The binder covers a surface of the target made of a helix, neighbouring strands and their loops, where hydrophobic side chains lie beside several acidic and basic ones. The target is a type I restriction enzyme R protein N-terminal domain-containing protein from Bacillota, and the binder is a 119-residue nanobody.

Target sequence: MSVLRNFEYYKEEIELALIQNAGVEIELYSIVASMIRESQNTSPLSIRDVSARRKSDISMKFYGQAGFPDFVVLAREKDSNAKLYGCIEVKMPTVSLDGNDEQLNGHIQSFKKVLYTNGIRWIFFENDIKNVLFDIELGDINKSQILWKSQKYWDDLLRCMDQIKWDL

Starting nanobody: EVQLLESGGGEVQPGGSLRLSCAASGFFFFAFVMSWYRQAPGKQREWVSHIRYYGSTKYAESVKGRFTISRDNAKNTLYLQMSSLRAEDTAVYYCARQRPRLGPRAAVWGQGTLVTVKP

Structure prediction before any mutation:
Amino acid sequence: MSVLRNFEYYKEEIELALIQNAGVEIELYSIVASMIRESQNTSPLSIRDVSARRKSDISMKFYGQAGFPDFVVLAREKDSNAKLYGCIEVKMPTVSLDGNDEQLNGHIQSFKKVLYTNGIRWIFFENDIKNVLFDIELGDINKSQILWKSQKYWDDLLRCMDQIKWDL
Amino acid sequence: EVQLLESGGGEVQPGGSLRLSCAASGFFFFAFVMSWYRQAPGKQREWVSHIRYYGSTKYAESVKGRFTISRDNAKNTLYLQMSSLRAEDTAVYYCARQRPRLGPRAAVWGQGTLVTVKP
């Protein structure tokens, strides 16, 4: 079992990132990527960080209506034209996911399947911002303090992650 | 696409019972809080009950002890068992899928099923 499929370890990593490095967005990238790579449905997938890409002939395929997402999810093929399945957008833990977000809507329109998270809440959209397949809140954050919910919410998140159909 | 379809409404005498069902599709049912609301003619839609994904339940004071909410995650179905029905329970009953923090305006609603308790 992966270390990041352990809720106590996950909570500690998020809290350390908040306390030690102000919870900057990039601190979550390794945690988010590992959540997907360690899911039961990951074997046909390749997850690439494109957050720092600039426009080029190679990178333009990852450039959507709202620019580059943080990650793209591709077919696990040794081919520069591997099929693009969707994207992942990461926010700092202190950023609310409740409001309207033009960037999010743009990513949904361009990439169709979007996993959206700030580490505390995880939302999966398919095709339309109104079409939410799951929306799991692991805790409640006030400034830099997190009140975590029970293990049951974590278990549900893992089940949801294992059931995403990226390649369909 | 997210869909909720209520059934089981009808006419009943005071003190009678009905069981409402809500068939859900297009989302991960087990991972959402599910609710029942109702709307009497000429009144605002009001919350009746909710159930969390692991069976924790809560009820409006007006229905406590008479109504029981339940869910079957294997069948993607929400239930409301209503007993000791009163004339004031007459309403269209709605199944709702709730999202964290977004309130009833962001909920997904079914079409409703009419419950009539005859005087």

Numbering is sequential along each chain, with no antibody scheme. Of the nanobody's binding loops, CDR1 lies across the target's strand at Leu133 and helix at Cys160, CDR2 meets that helix near Tyr153, and CDR3 reaches the acidic stretch from Asp135 to Asp140. Each round mutates the working design, the best nanobody so far, and is compared with it. All structures and outcomes here are computed predictions, plausible but unverified by measurement.

## Round 1: Phe30Arg and Pro100Asp

Phe30 in CDR1 rests on target Arg159, Cys160 and Gln163, while Pro100 in CDR3 lies against target Asp135 and Glu137, its backbone hydrogen-bonded to Arg121. The binder is modified through Phe30Arg and Pro100Asp, and its predicted affinity falls sharply. No reliable binding pose emerges. Each mutation places a charge beside like charges, so either could be responsible.

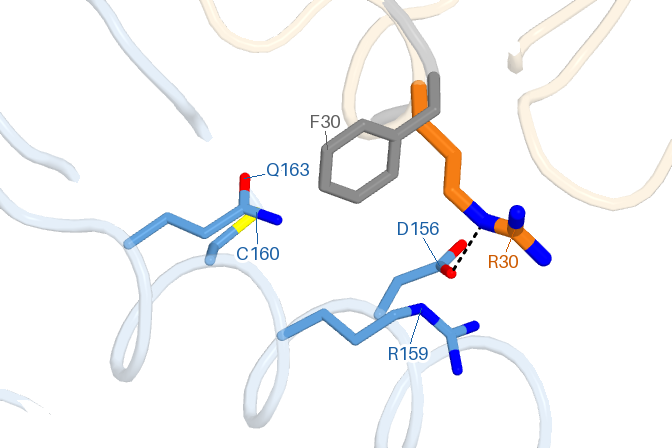
Phe30Arg beside target Asp156, Arg159, Cys160 and Gln163, with the old side chain gray, the new one orange and target residues blue. Dashes in these pictures mark polar contacts in a single prediction; a bond that most other predictions lack is treated as absent in the text.

## Round 2: Phe32Arg

Phe32 in CDR1 covers target Val132, Leu133, Phe134 and Asp135. Carrying Phe32Arg, the nanobody is expected to bind far less readily. Its placement becomes uncertain, probably because a flexible, charged side chain suits this largely hydrophobic stretch poorly.

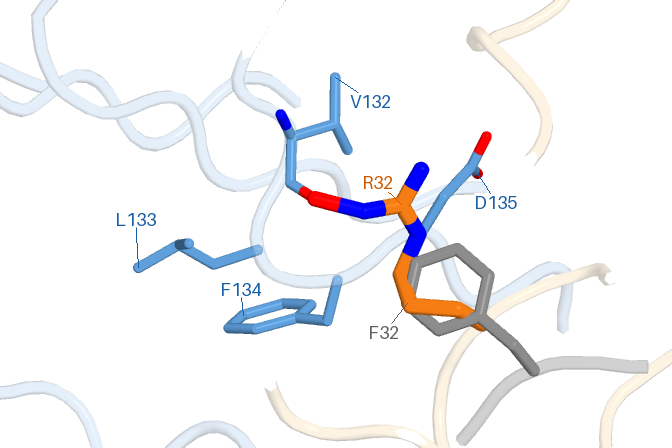
Phe32Arg beside target Val132, Leu133, Phe134 and Asp135.

## Round 3: Tyr53Phe and Arg99Leu

Tyr53 in CDR2 contacts target Tyr153 and Asp156. Arg99 in CDR3 forms a salt bridge with target Asp135, touches Val132 and sits near the like-charged Arg121. Together, Tyr53Phe and Arg99Leu are predicted to hurt binding badly. No dependable complex results. Losing the salt bridge is a plausible cause, although the two mutations are not separated.

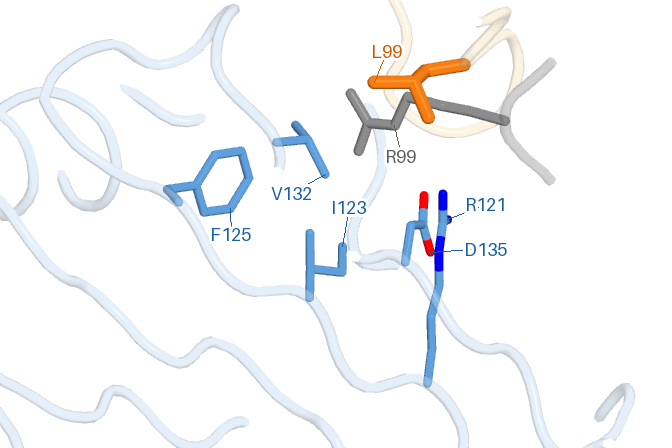
Arg99Leu among target Arg121, Val132 and Asp135.

## Round 4: Phe32Ile

The binder's Phe32 ring spans target Val132 through Asp135. The change comes through Phe32Ile, and computed affinity drops steeply. Isoleucine's contacts cannot be assigned. Hydrophobicity alone seems insufficient here, as a smaller, branched side chain may not cover the strand as a flat ring does.

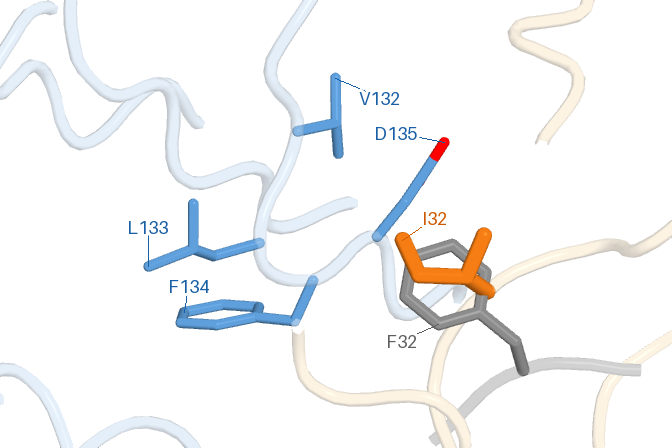
Phe32Ile against target Val132 through Asp135.

## Round 5: Leu102Tyr

Leu102 in CDR3 leans on Asp98 in a target loop. With Leu102Tyr, the nanobody is predicted to bind less readily. The pose is unsettled, perhaps because the larger ring fits awkwardly against that loop.

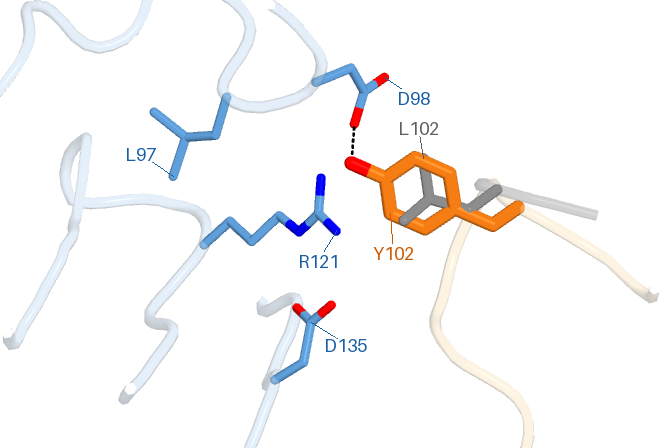
Leu102Tyr near target Leu97, Asp98, Arg121 and Asp135.

## Round 6: Phe27Ser

Phe27 in CDR1 only grazes target Val132 and Leu133. Phe27Ser makes little difference to predicted binding and is not kept. Serine still brushes Leu133, suggesting that the ring contributes little. Binder Phe28 loses its backbone hydrogen bond to target Leu133, and binder Phe32 its contact with target Asp135, without evident cost.

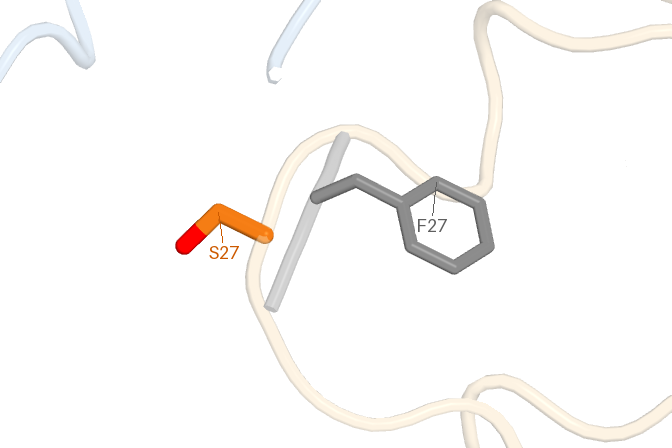
Phe27Ser, with the old binder laid onto the new pose and no target residue near enough to draw.

## Round 7: Tyr53Ile and Arg99Met

Binder Tyr53 meets target Tyr153 and Asp156, and binder Arg99 pairs with target Asp135. The nanobody is altered through Tyr53Ile and Arg99Met, and its modelled affinity falls a long way. No clear pose remains. Methionine offers length without charge, which points again to the salt bridge, though isoleucine may contribute.

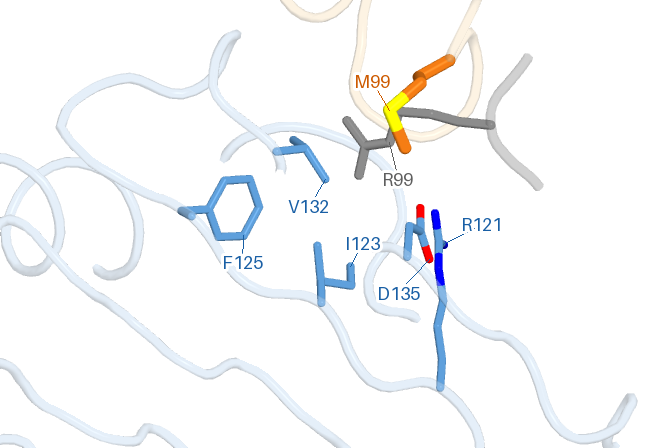
Arg99Met among target Arg121, Val132 and Asp135.

## Round 8: Arg101Tyr

Arg101 in CDR3 forms salt bridges with target Glu137 and Asp140 and lies against Asp98. Bearing Arg101Tyr, the nanobody is expected to bind much less readily. It cannot be placed with confidence, and this acidic cluster probably needs a positive partner that tyrosine cannot supply.

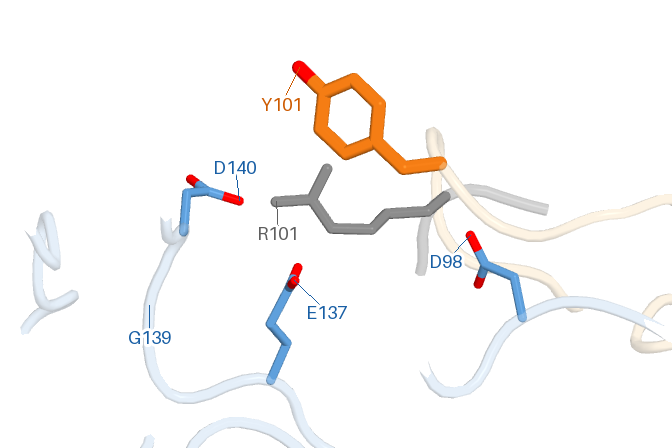
Arg101Tyr facing target Asp98, Glu137, Gly139 and Asp140.

## Round 9: Phe30Met and Arg52Ile

Binder Phe30 sits on the target helix at Arg159, Cys160 and Gln163, while Arg52 in CDR2 just reaches target Tyr153. Phe30Met with Arg52Ile greatly harms predicted binding. The new contacts are unresolved. Loss of the ring is the likelier cause given its closer packing, but neither mutation is tested alone.

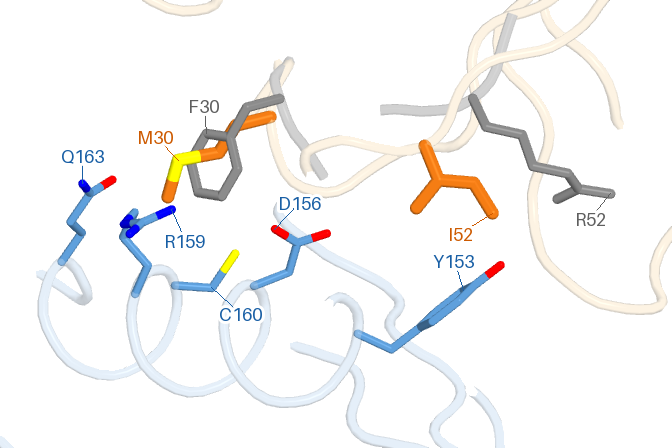
Phe30Met and Arg52Ile along target Tyr153, Asp156, Arg159, Cys160 and Gln163.

## Round 10: Tyr54Asp

Tyr54 in CDR2 lies against target Lys152 and Asp156, hydrogen-bonding to Asp156 and to the Lys152 backbone. The binder is modified through Tyr54Asp, and its predicted affinity rises, so the mutation enters the working design. Aspartate makes no persistent target contact, leaving the gain unexplained by contacts. Longer-range attraction to target Lys152 is one possibility.

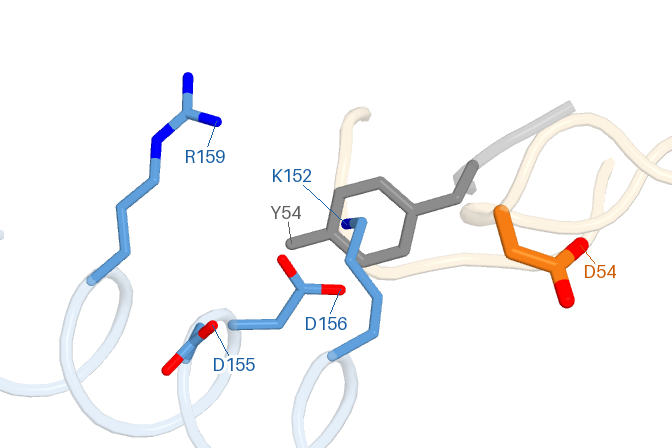
Tyr54Asp near target Lys152, Asp155, Asp156 and Arg159.

## Round 11: Arg99His

Binder Arg99 still bridges to target Asp135 and touches Val132. With Arg99His alone, the nanobody is predicted to bind far less readily. No trustworthy pose is found. Histidine, shorter and mostly neutral, probably cannot maintain the salt bridge, consistent with the leucine and methionine variants.

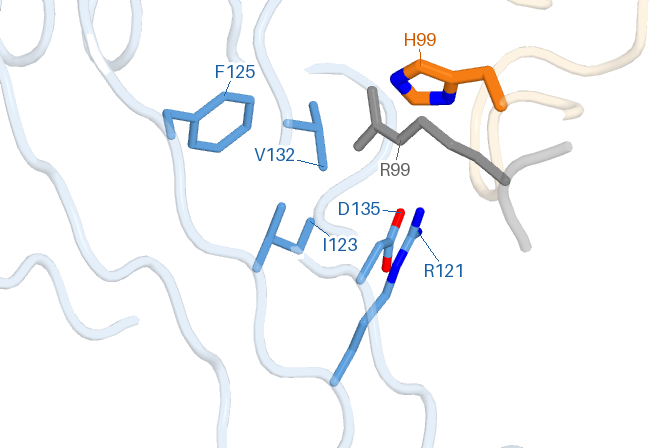
Arg99His, laid onto the earlier design's pose, near target Arg121, Val132 and Asp135.

## Round 12: Arg52Glu and Ala106Gly

Neither Arg52 in CDR2 nor Ala106 in CDR3 holds a steady target contact in the working design. Arg52Glu and Ala106Gly together help predicted binding, and both are carried forward. The new residues also lack lasting contacts, so the cause is unclear. Altered charge or loop flexibility could matter, and neither mutation can be credited alone.

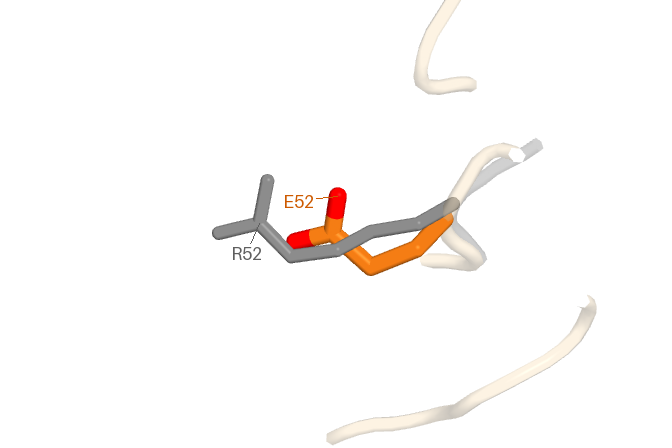
Arg52Glu, with no target residue close enough to show.

## Round 13: Tyr53Phe and Arg101Tyr

Binder Tyr53 now rests only on target Tyr153, while binder Arg101 bridges to target Glu137 and Asp140, close to Arg121. The design is changed through Tyr53Phe and Arg101Tyr, and computed affinity falls heavily. The complex is poorly defined. Arg101Tyr was very costly alone, so the lost salt bridges may be explanation enough.

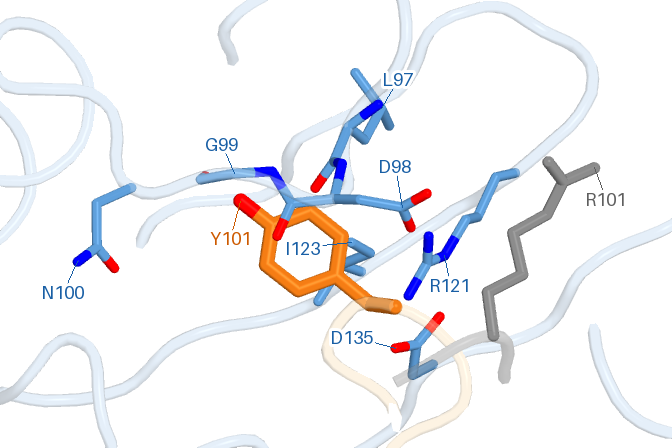
Arg101Tyr, laid onto the earlier design's pose, near target Asp98, Arg121 and Asp135.

## Round 14: Ala31Asn and Arg101Asp

Ala31 in CDR1 lightly touches target Asp135, Ile136 and Cys160, and binder Arg101 faces the acidic cluster. Carrying Ala31Asn and Arg101Asp, the nanobody is expected to bind much less readily. Its position is uncertain. Aspartate is probably repelled by target Glu137 and Asp140, and asparagine may add crowding.

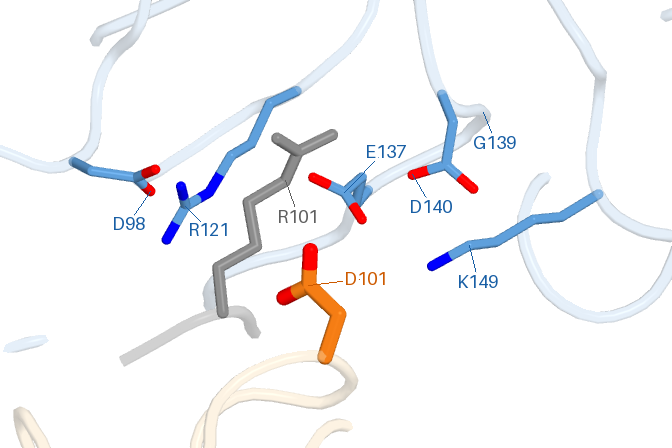
Arg101Asp, laid onto the earlier design's pose, near target Asp98, Glu137 and Asp140.

## Round 15: Phe28Leu and Arg99Val

Phe28 in CDR1 nestles among target Leu133, Phe134, Cys160 and Gln163, sharing a backbone hydrogen bond with Leu133. Binder Arg99 pairs with target Asp135. Phe28Leu with Arg99Val is predicted to hurt binding severely. No convincing pose results. Valine cannot form the salt bridge and leucine may underfill the space between strand and helix, but their shares are unknown.

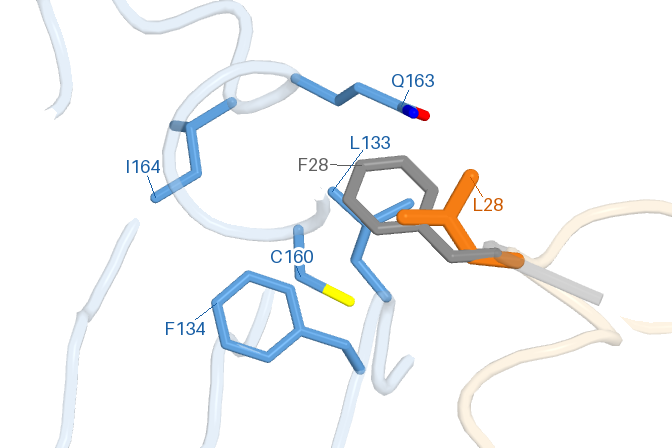
Phe28Leu among target Leu133, Phe134, Cys160, Gln163 and Ile164.

## Round 16: Phe32Tyr

Binder Phe32 now lies on target Leu133 and Phe134. A single hydroxyl is added through Phe32Tyr, and predicted affinity falls sharply. Tyrosine keeps both contacts and hydrogen-bonds to the backbone of target Val132, while binder Arg99 loses its contact with that residue. The new bond may not repay the cost of burying a polar group and disturbing a neighbour.

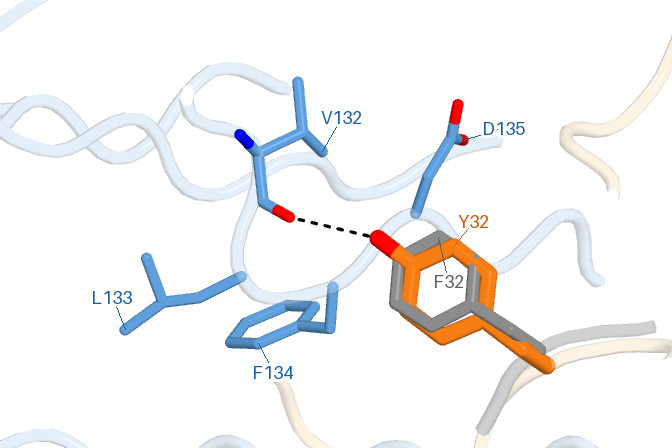
Phe32Tyr beside target Val132, Leu133, Phe134 and Asp135.

## Round 17: Tyr53Ser

Binder Tyr53 leans on target Tyr153. With Tyr53Ser, the nanobody is predicted to bind far more readily, and this variant becomes the working design. Serine hydrogen-bonds to target Asp156, and its small size may let CDR2 settle closer to the helix. Phenylalanine and isoleucine cannot make that bond, although both appear only alongside CDR3 mutations.

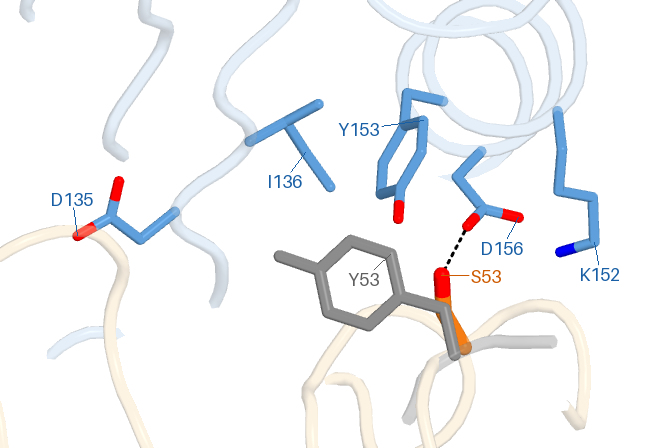
Tyr53Ser near target Lys152, Tyr153 and Asp156.

## The final design and the target's preferences

The best design overall carries Arg52Glu, Tyr53Ser, Tyr54Asp and Ala106Gly, and its predicted binding is far better than that of the start. In its confidently modelled interface, binder Glu52 hydrogen-bonds to target Tyr153, and binder Asp54 rests against target Lys152.

Final nanobody: EVQLLESGGGEVQPGGSLRLSCAASGFFFFAFVMSWYRQAPGKQREWVSHIESDGSTKYAESVKGRFTISRDNAKNTLYLQMSSLRAEDTAVYYCARQRPRLGPRGAVWGQGTLVTVKP

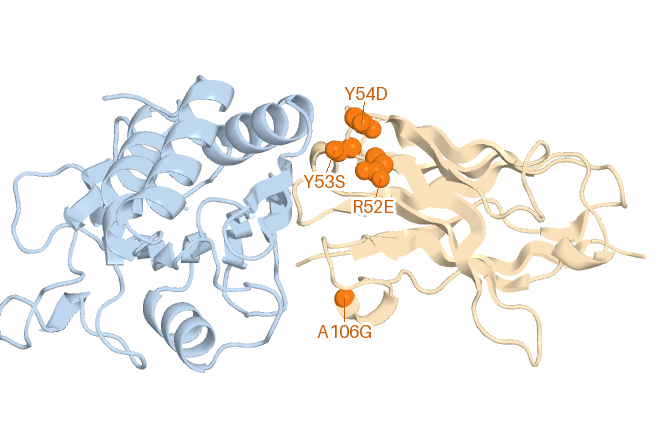
The whole final complex, with the target pale blue, the binder pale orange and side chains that differ from the start as orange spheres.

The predictions favor a binder with phenylalanines at positions 28, 30 and 32 over the target's strand and helix. The evidence is firmest at 32, where arginine, isoleucine and even tyrosine are each very costly, whereas 28 and 30 change only in paired mutations. Position 27 tolerates serine.

In CDR3, they favor Arg99 facing target Asp135 and Arg101 facing target Glu137 and Asp140, with proline retained at 100 and leucine preferred to tyrosine at 102. In CDR2, they favor a small hydrogen-bonding serine at 53 and aspartate at 54, while Glu52 is supported only jointly with Gly106 in CDR3. The changes to avoid are removing either of those arginines, placing like charges together and disturbing the three packed CDR1 rings.